Biochemist: Which surface of the target, a DUF86 domain-containing protein from Halobacteria, does this antibody Fv cover?

Target: MADAAVIGTKLEQIEQYHSELRAKQDLGREPFLEDITQQRAVERMFENAIQASVDLAKHIASTDFGYEENTSKGAVKVLRDNGVIREETASTLIDAVGFRNILAHEYGTVRPKQVYEYLQTDLGVYDDFSRQVATWWHEQAN

Starting Fv: VH: QVQLVQSGAEVKKPGASVKVSCKAFGYTSTNYLMHWVRQAPGQGLEWVGWISILEGNTNYAQKFQGRVTMTRDTSISTAYMELSRLRSDDTAVYYCARELDRESDTWIWGQGTMVTVSS VL: DIQMTQSPSSVSASVGDRVTIACRASESIIDSLNWYQQRPGKAPQLLIYAASNLDSGVPSRFSGSGSGTDFTLTINSLQPEDFATYYCQQDISEPLTFGGGTKLEIK

Folding the sequences together gives this model.
């Protein structure tokens, strides 16, 4: 059974990082594309949000479902396969892990237009993931 | 693999509204922008705006602000554009378009929907 | 809003000819310029993005150049399928805006 304090702390972190990204969503396209400081800030905020979500997924996958390989995408799949999160949420988070790898320059060069589009399209997943995990956890405690 | 299929042609009178639909086929994803672009007969292309399918937020060209409403229904992979208080100069083919994938600048376009506004 | 001005508005040319089409932005768009081809009755298709990069599957007879405010699409050795209308489009600023188009016709 996952530790309630760990789950609570991670959900609060995800909420905070989601809020930070929401605050940046109102940037206009041209101001964002011309301001490297804003670009780097948003990239870091995505890295933080994705990492917090993955850390929570890994914790649950390991403690409740015996997942030992400890990969980011694997942990998300374990949560999907065990009904903790919905297919759509899992698919979007798996794509987000891929985006985080690009941000870390593990493959290819980050394009500012791509980051801007993630900022407009990919914020809801953090709220969806958090709500689904919280609902599952509440059901397990009862 | 993504394909966009739009609703059929519409004939409307001035002052009416029209709602055009755009259904995505292939892989279903809710995390993209759907753009709308129109083209009056014999004229060039004009961007109307976009809707973020997952987020629901929109950005409209100022010319259409107050007359256009973009919505979506993610359960059936469909985006909508509604244009109200139609005028004869709103007669155009209306296209929906979205990115092919996150790594390219290529858009996939719908086939277009002709909207004719005449008395 | 950023105005995009294309010239010429139409061109008559023969198969095998070289054609150039100009596009000017009302303010600098750096390299945020796309070129589209539109056949009659069809939706536009991307040819070139970021001023000079060919989209996947686009023949090498198409090329783009320019930066800042002045851009050019070049078609070397025209083929029958190239007779269409061409549009430039900037994507640095919303609203996204298109040039007025250049219709390429058979002489």
């Amino acid at each position: 059974m996952a530790d309630a304090a760990v789950i609570g702390t991670k959900l609060e972190q995800i909420e905070q990082y989601h809020s930070e990204l929401r605050a940046k969503q109102d940037l206009g396209r041209e101001p964002f594309l011309e301001d490297i400081t804003q670009q780097r800030a948003v990239e870091r905020m995505f890295e933080n949000a994705i990492q917090a979500s993955v850390d929570l997924a890994k914790h649950i996958a390991s403690t409740d479902f015996g997942y030992e390989e400890n990969t980011s995408k694997g942990a998300v799949k374990v949560l999907r396969d065990n009904g903790v999160i919905r297919e759509e949420t899992a698919s979007t988070l798996i794509d987000a892990v891929g985006f985080r790898n690009i941000l870390a320059h593990e493959y290819g060069t980050v394009r500012p237009k791509q980051v801007y589009e993630y900022l407009q399209t990919d914020l809801g997943v953090y709220d969806d993931f958090s709500r689904q995990v919280a609902t599952w956890w509440h059901e397990q405690a009862n | 693999q993504v394909q966009l299929v739009q609703s059929g042609a519409e004939v409307k009178k001035p002052g009416a509204s029209v709602k055009v639909s755009c259904k995505a086929f292939g892989y279903t994803s809710t995390n993209y922008l759907m753009h709308w672009v129109r083209q009056a007969p014999g004229q060039g292309l004009e961007w109307v705006g976009w809707i973020s399918i997952l987020e629901g937020n929109t950005n409209y060209a100022q010319k259409f602000q107050g007359r256009v409403t973009m919505t979506r229904d993610t359960s059936i992979s469909t985006a909508y554009m509604e244009l109200s208080r139609l005028r004869s100069d709103d007669t155009a083919v209306y296209y929906c378009a979205r990115e092919l994938d996150r790594e390219s600048d290529t858009w996939i376009w719908g086939q277009g929907t002709m909207v004719t506004v005449s008395s | 809003d950023i105005q995009m001005t294309q010239s010429p508005s139409s061109v008559s040319a023969s198969v095998g000819d070289r054609v150039t089409i100009a596009c000017r932005a009302s303010e600098s768009i750096i390299d945020s310029l796309n070129w589209y081809q539109q056949r009659p009755g069809k939706a536009p298709q991307l040819l070139i993005y970021a001023a000079s990069n060919l989209d996947s599957g686009v023949p090498s007879r198409f090329s783009g150049s320019g930066s800042g405010t002045d851009f050019t699409l070049t078609i070397n050795s025209l083929q029958p399928e190239d007779f269409a209308t061409y549009y430039c489009q900037q994507d640095i600023s919303e609203p996204l805006t298109f040039g007025g188009g250049t219709k390429l016709e058979i002489k």

Structural biologist: A mostly helical patch, combining Arg22, Arg29 and Glu30 with the stretch from Arg111 to Gly124. Numbering is sequential along each chain, and antibody residues are marked VH or VL. All structures and outcomes here are computed predictions, untested by experiment.

Biochemist: The first candidate is VL Ile92Leu. What does the isoleucine do?

Structural biologist: Its backbone hydrogen-bonds to that of target Glu30. The replacement is predicted to diminish binding greatly. No reliable binding arrangement emerges, so contacts cannot explain why. The starting Fv remains the baseline.

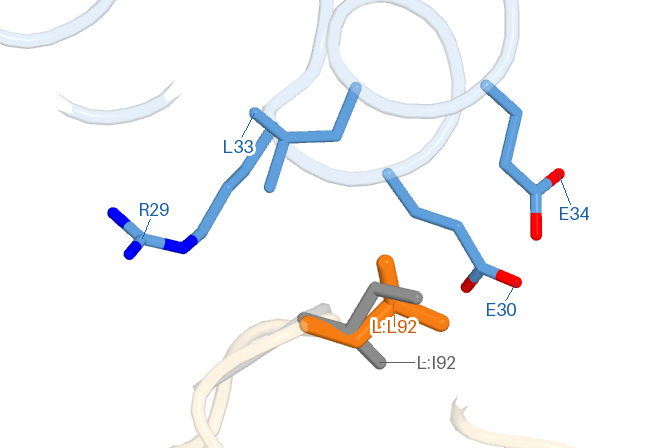
VL Ile92Leu near target Arg29, Glu30, Leu33 and Glu34, with the old side chain gray, the new one orange and target residues blue. Only one of the repeated predictions is pictured each time, with dashes for its possible hydrogen bonds; the text follows the consensus of the predictions, so the two can differ.

Biochemist: What about VL Ser32Phe?

Structural biologist: The serine hydrogen-bonds to target Lys113. Predicted affinity decreases sharply, and the Fv's placement becomes uncertain. Phenylalanine lacks the hydroxyl and may be too bulky here.

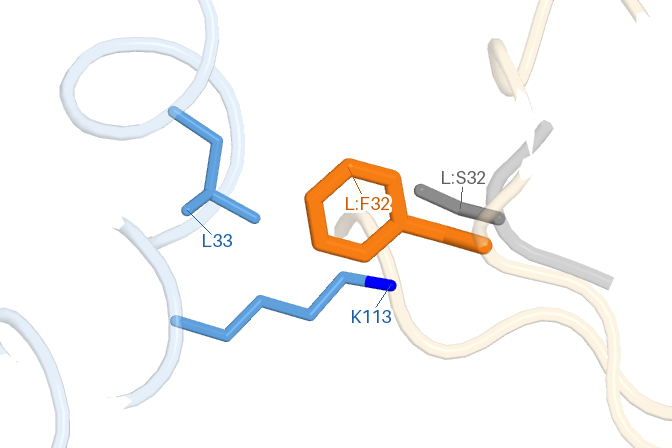
VL Ser32Phe overlaid on the baseline pose, with target Leu33 and Lys113.

Biochemist: And VH Asn57His together with VL Ile92Pro?

Structural biologist: The asparagine hydrogen-bonds to target Gln120, and the isoleucine has its backbone bond to target Glu30. The pair is predicted to diminish binding severely, leaving no dependable complex. Proline has no backbone NH and histidine changes the bonding geometry, so either could be responsible.

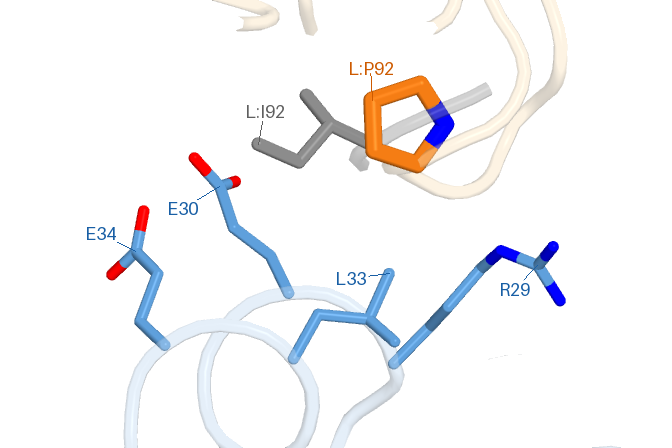
VL Ile92Pro with target Arg29, Glu30, Leu33 and Glu34.

Biochemist: How does VH Leu33Phe fare?

Structural biologist: The leucine rests against target Thr121. With phenylalanine, predicted affinity decreases steeply and the docking is unresolved. A rigid ring may not fit the space.

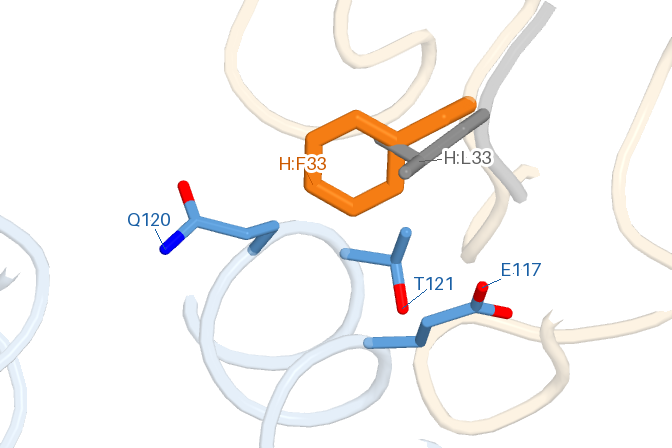
VH Leu33Phe overlaid on the baseline pose, with target Glu117, Gln120 and Thr121.

Biochemist: What happens with VH Asp105Tyr?

Structural biologist: The aspartate forms a salt bridge with target Arg111. This candidate is predicted to diminish binding. Its contacts are uncertain, but losing the charge pair is a plausible cause.

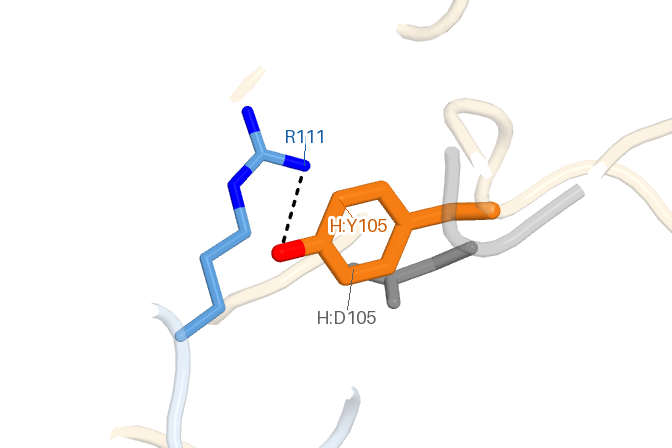
VH Asp105Tyr beside target Arg111.

Biochemist: And VH Glu99Pro?

Structural biologist: The glutamate sits near another negative charge, target Glu117. Proline is predicted to boost binding greatly, and this candidate becomes the baseline. It only grazes Glu117, so the gain probably comes from relieving repulsion, perhaps also from stiffening CDR-H3.

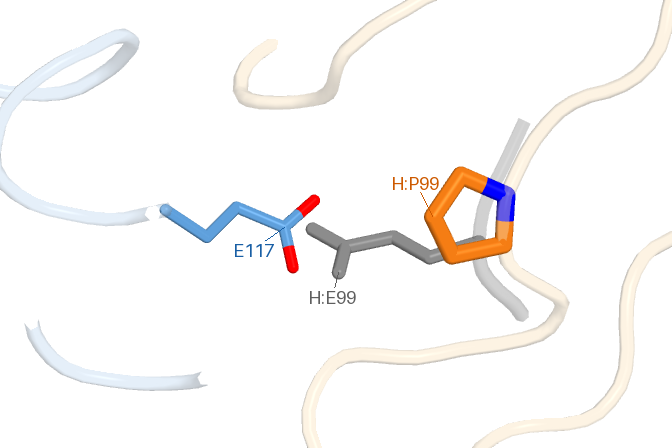
VH Glu99Pro beside target Glu117.

Biochemist: What about adding VH Glu103Ser and VL Ile92Leu?

Structural biologist: In this baseline, the glutamate scarcely reaches target Arg111 and Gln114, while the isoleucine leans on target Glu34. Predicted affinity increases, and both replacements carry forward. VH Ser103 makes a backbone hydrogen bond to target Arg111. VL Leu92 nestles against target Glu30, Leu33 and Glu34, bonding backbone to backbone with Glu30. Elsewhere, VH Thr30 loses a hydrogen bond to target Glu88.

Broader packing may help, but neither replacement can take sole credit. The same leucine fares badly alone in the starting Fv, so its effect may depend on the surrounding sequence.

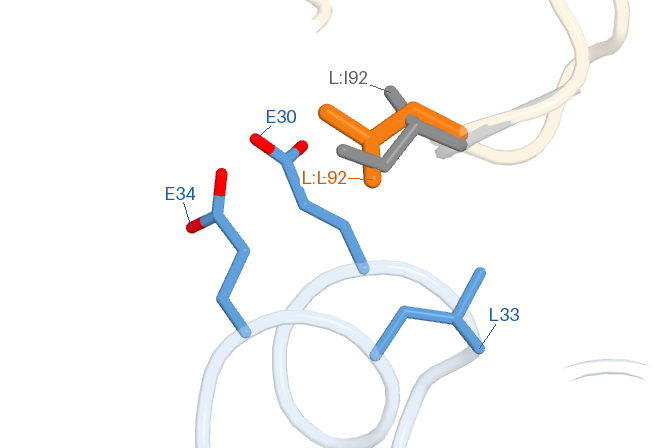
VL Ile92Leu with target Glu30, Leu33 and Glu34.

Biochemist: What does VL Asp91Arg do?

Structural biologist: The aspartate lies against target Lys113, forming a salt bridge, and makes a backbone hydrogen bond to target Arg29. A large decrease in predicted affinity follows, with no settled orientation. Arginine is presumably repelled by these positive neighbours.

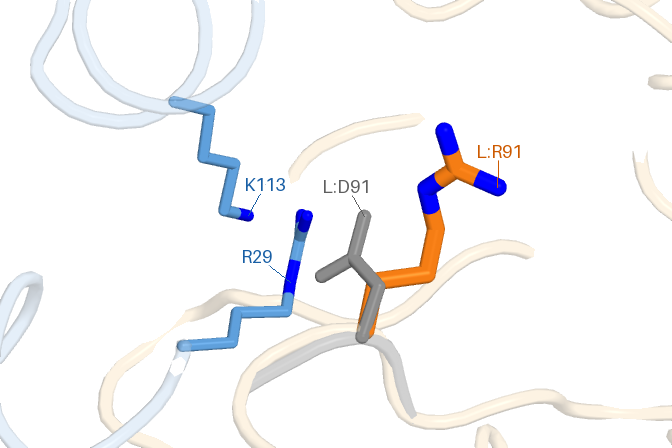
VL Asp91Arg overlaid on the baseline pose, with target Arg29 and Lys113.

Biochemist: And VH Pro99Gly?

Structural biologist: The proline has only that glancing contact with target Glu117. Glycine is predicted to diminish binding markedly. It makes no consistent contact and the Fv shifts: VL Leu92 leaves target Glu34, and VL Glu94 loses a hydrogen bond to target Tyr116. Since glycine is also uncharged, proline's rigidity seems to matter.

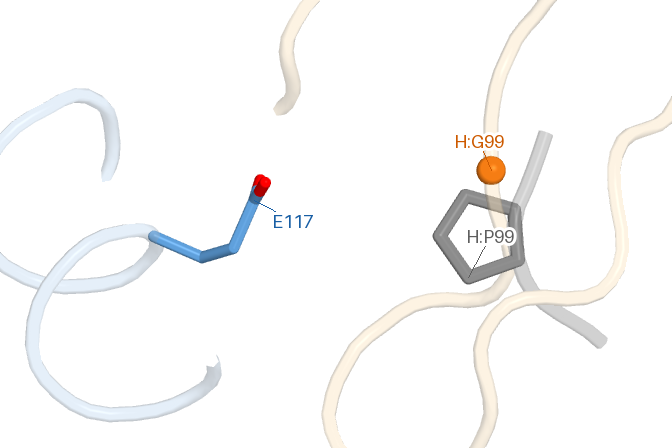
VH Pro99Gly beside target Glu117.

Biochemist: How about VH Trp50Ser?

Structural biologist: The tryptophan presses against target Gln120. Predicted affinity decreases drastically, and the complex is poorly defined. Serine is probably too small to replace the ring's broad surface.

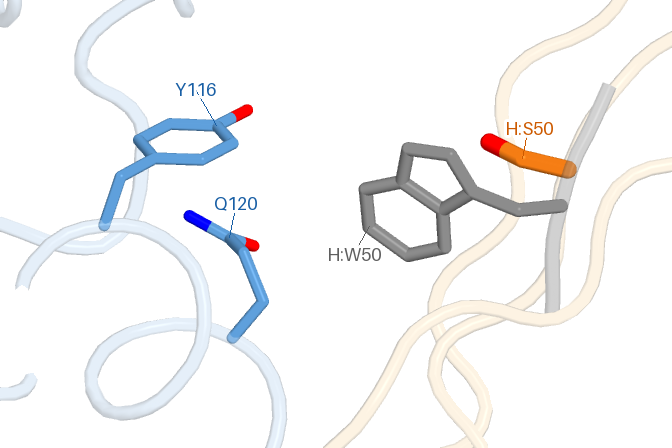
VH Trp50Ser overlaid on the baseline pose, with target Tyr116 and Gln120.

Biochemist: What comes of VH Leu54Ser?

Structural biologist: The leucine just brushes target Thr121. The replacement is predicted to boost binding and joins the baseline. Serine hydrogen-bonds to the Thr121 backbone, which likely suits a small polar group better than a hydrocarbon. Meanwhile, VH Asn31 switches its hydrogen bond from target Asp122 to target Thr92, and VL Glu94 loses its bond to target Tyr116, suggesting that bond is dispensable.

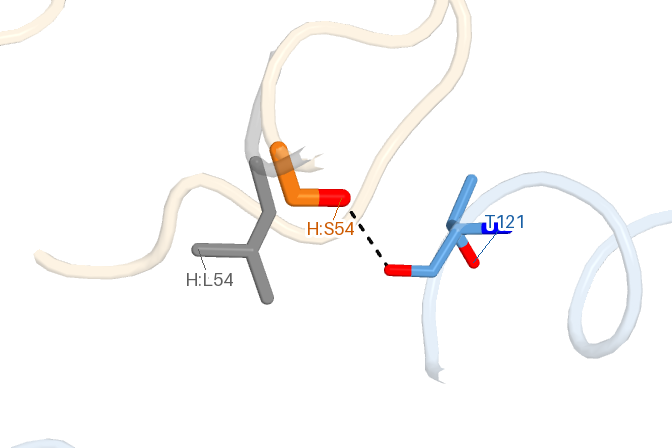
VH Leu54Ser beside target Thr121.

Biochemist: And VH Leu33Tyr?

Structural biologist: The leucine now sits against target Glu117 and Thr121. Tyrosine is predicted to diminish binding greatly, and the Fv cannot be placed reliably. As with phenylalanine, crowding by the ring is a likely reason.

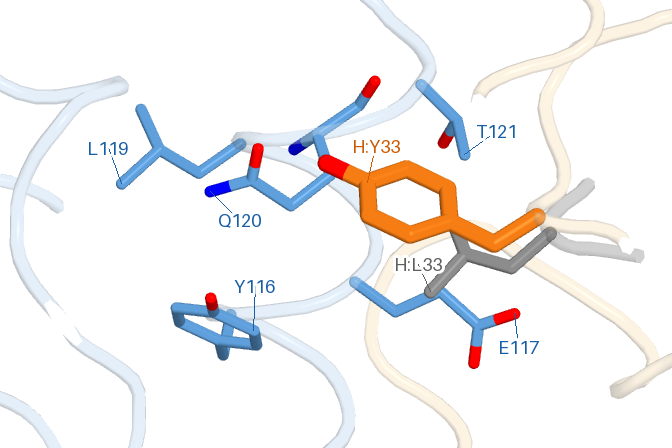
VH Leu33Tyr overlaid on the baseline pose, with target Tyr116, Glu117, Leu119, Gln120 and Thr121.

Biochemist: What about VH Asn57Asp?

Structural biologist: The asparagine still hydrogen-bonds to target Gln120. Predicted affinity decreases sharply, with no trustworthy geometry to inspect. Aspartate is similar in size, which points to the added charge or the lost hydrogen-bond donor.

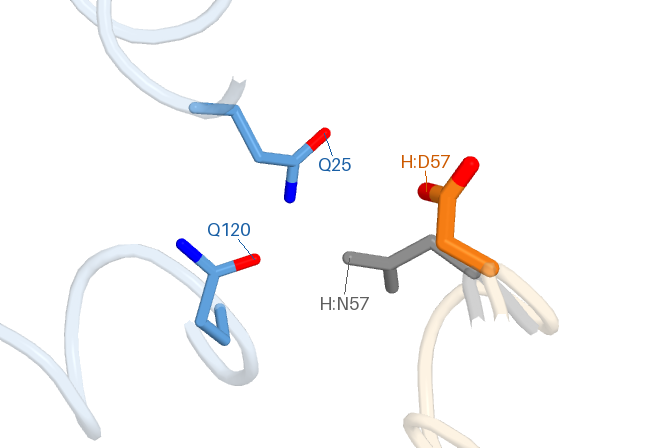
VH Asn57Asp overlaid on the baseline pose, with target Gln25 and Gln120.

Biochemist: And VH Pro99Glu?

Structural biologist: The proline still skims target Glu117. With glutamate restored, predicted affinity decreases, so the baseline stands. The two negative charges are close again, supporting the repulsion argument.

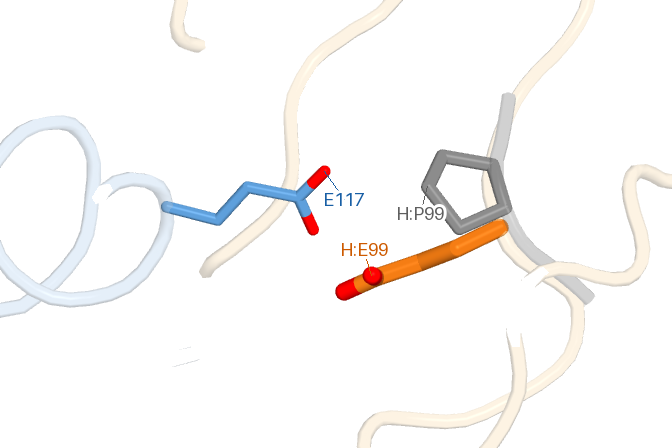
VH Pro99Glu beside target Glu117.

Biochemist: Which candidate ranks highest overall?

Structural biologist: The one carrying VH Leu54Ser, Glu99Pro and Glu103Ser with VL Ile92Leu. Its predicted affinity is far above the starting Fv's, and its interface is modelled with confidence.

Its sequence: VH: QVQLVQSGAEVKKPGASVKVSCKAFGYTSTNYLMHWVRQAPGQGLEWVGWISISEGNTNYAQKFQGRVTMTRDTSISTAYMELSRLRSDDTAVYYCARPLDRSSDTWIWGQGTMVTVSS VL: DIQMTQSPSSVSASVGDRVTIACRASESIIDSLNWYQQRPGKAPQLLIYAASNLDSGVPSRFSGSGSGTDFTLTINSLQPEDFATYYCQQDLSEPLTFGGGTKLEIK

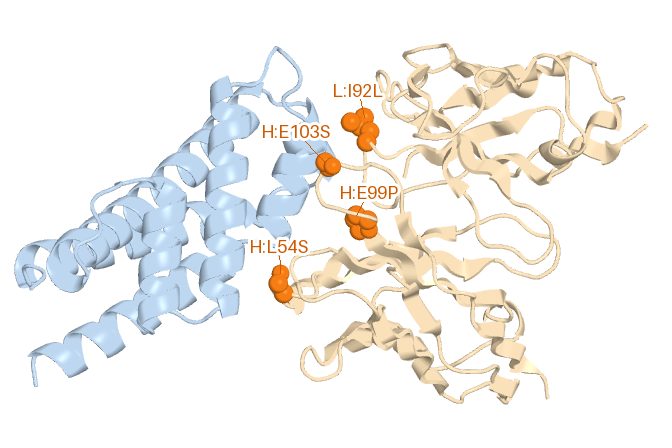
The whole final complex, with the target pale blue, the Fv pale orange and side chains that differ from the start as orange spheres.

Biochemist: So what does this target want from a binder?

Structural biologist: The predictions favor complementary charges: VL Asp91 at target Lys113 and VH Asp105 at target Arg111. VH Glu55 and VH Arg102 also pair with target Arg22 and Asp122, respectively, though no candidate varies them. Around target Gln120 and Thr121, the preference is for a broad ring at VH 50, leucine at VH 33, a neutral amide at VH 57 and a small hydroxyl at VH 54. Rigid, uncharged proline suits VH 99, serine suits VL 32, and VH Ser103 with VL Leu92 is favored as a pair alongside that proline.

The predictions argue against aromatic rings at VH 33 or VL 32, acids at VH 57 or VH 99, glycine at VH 99, arginine at VL 91, and giving up VH Trp50 or VH Asp105.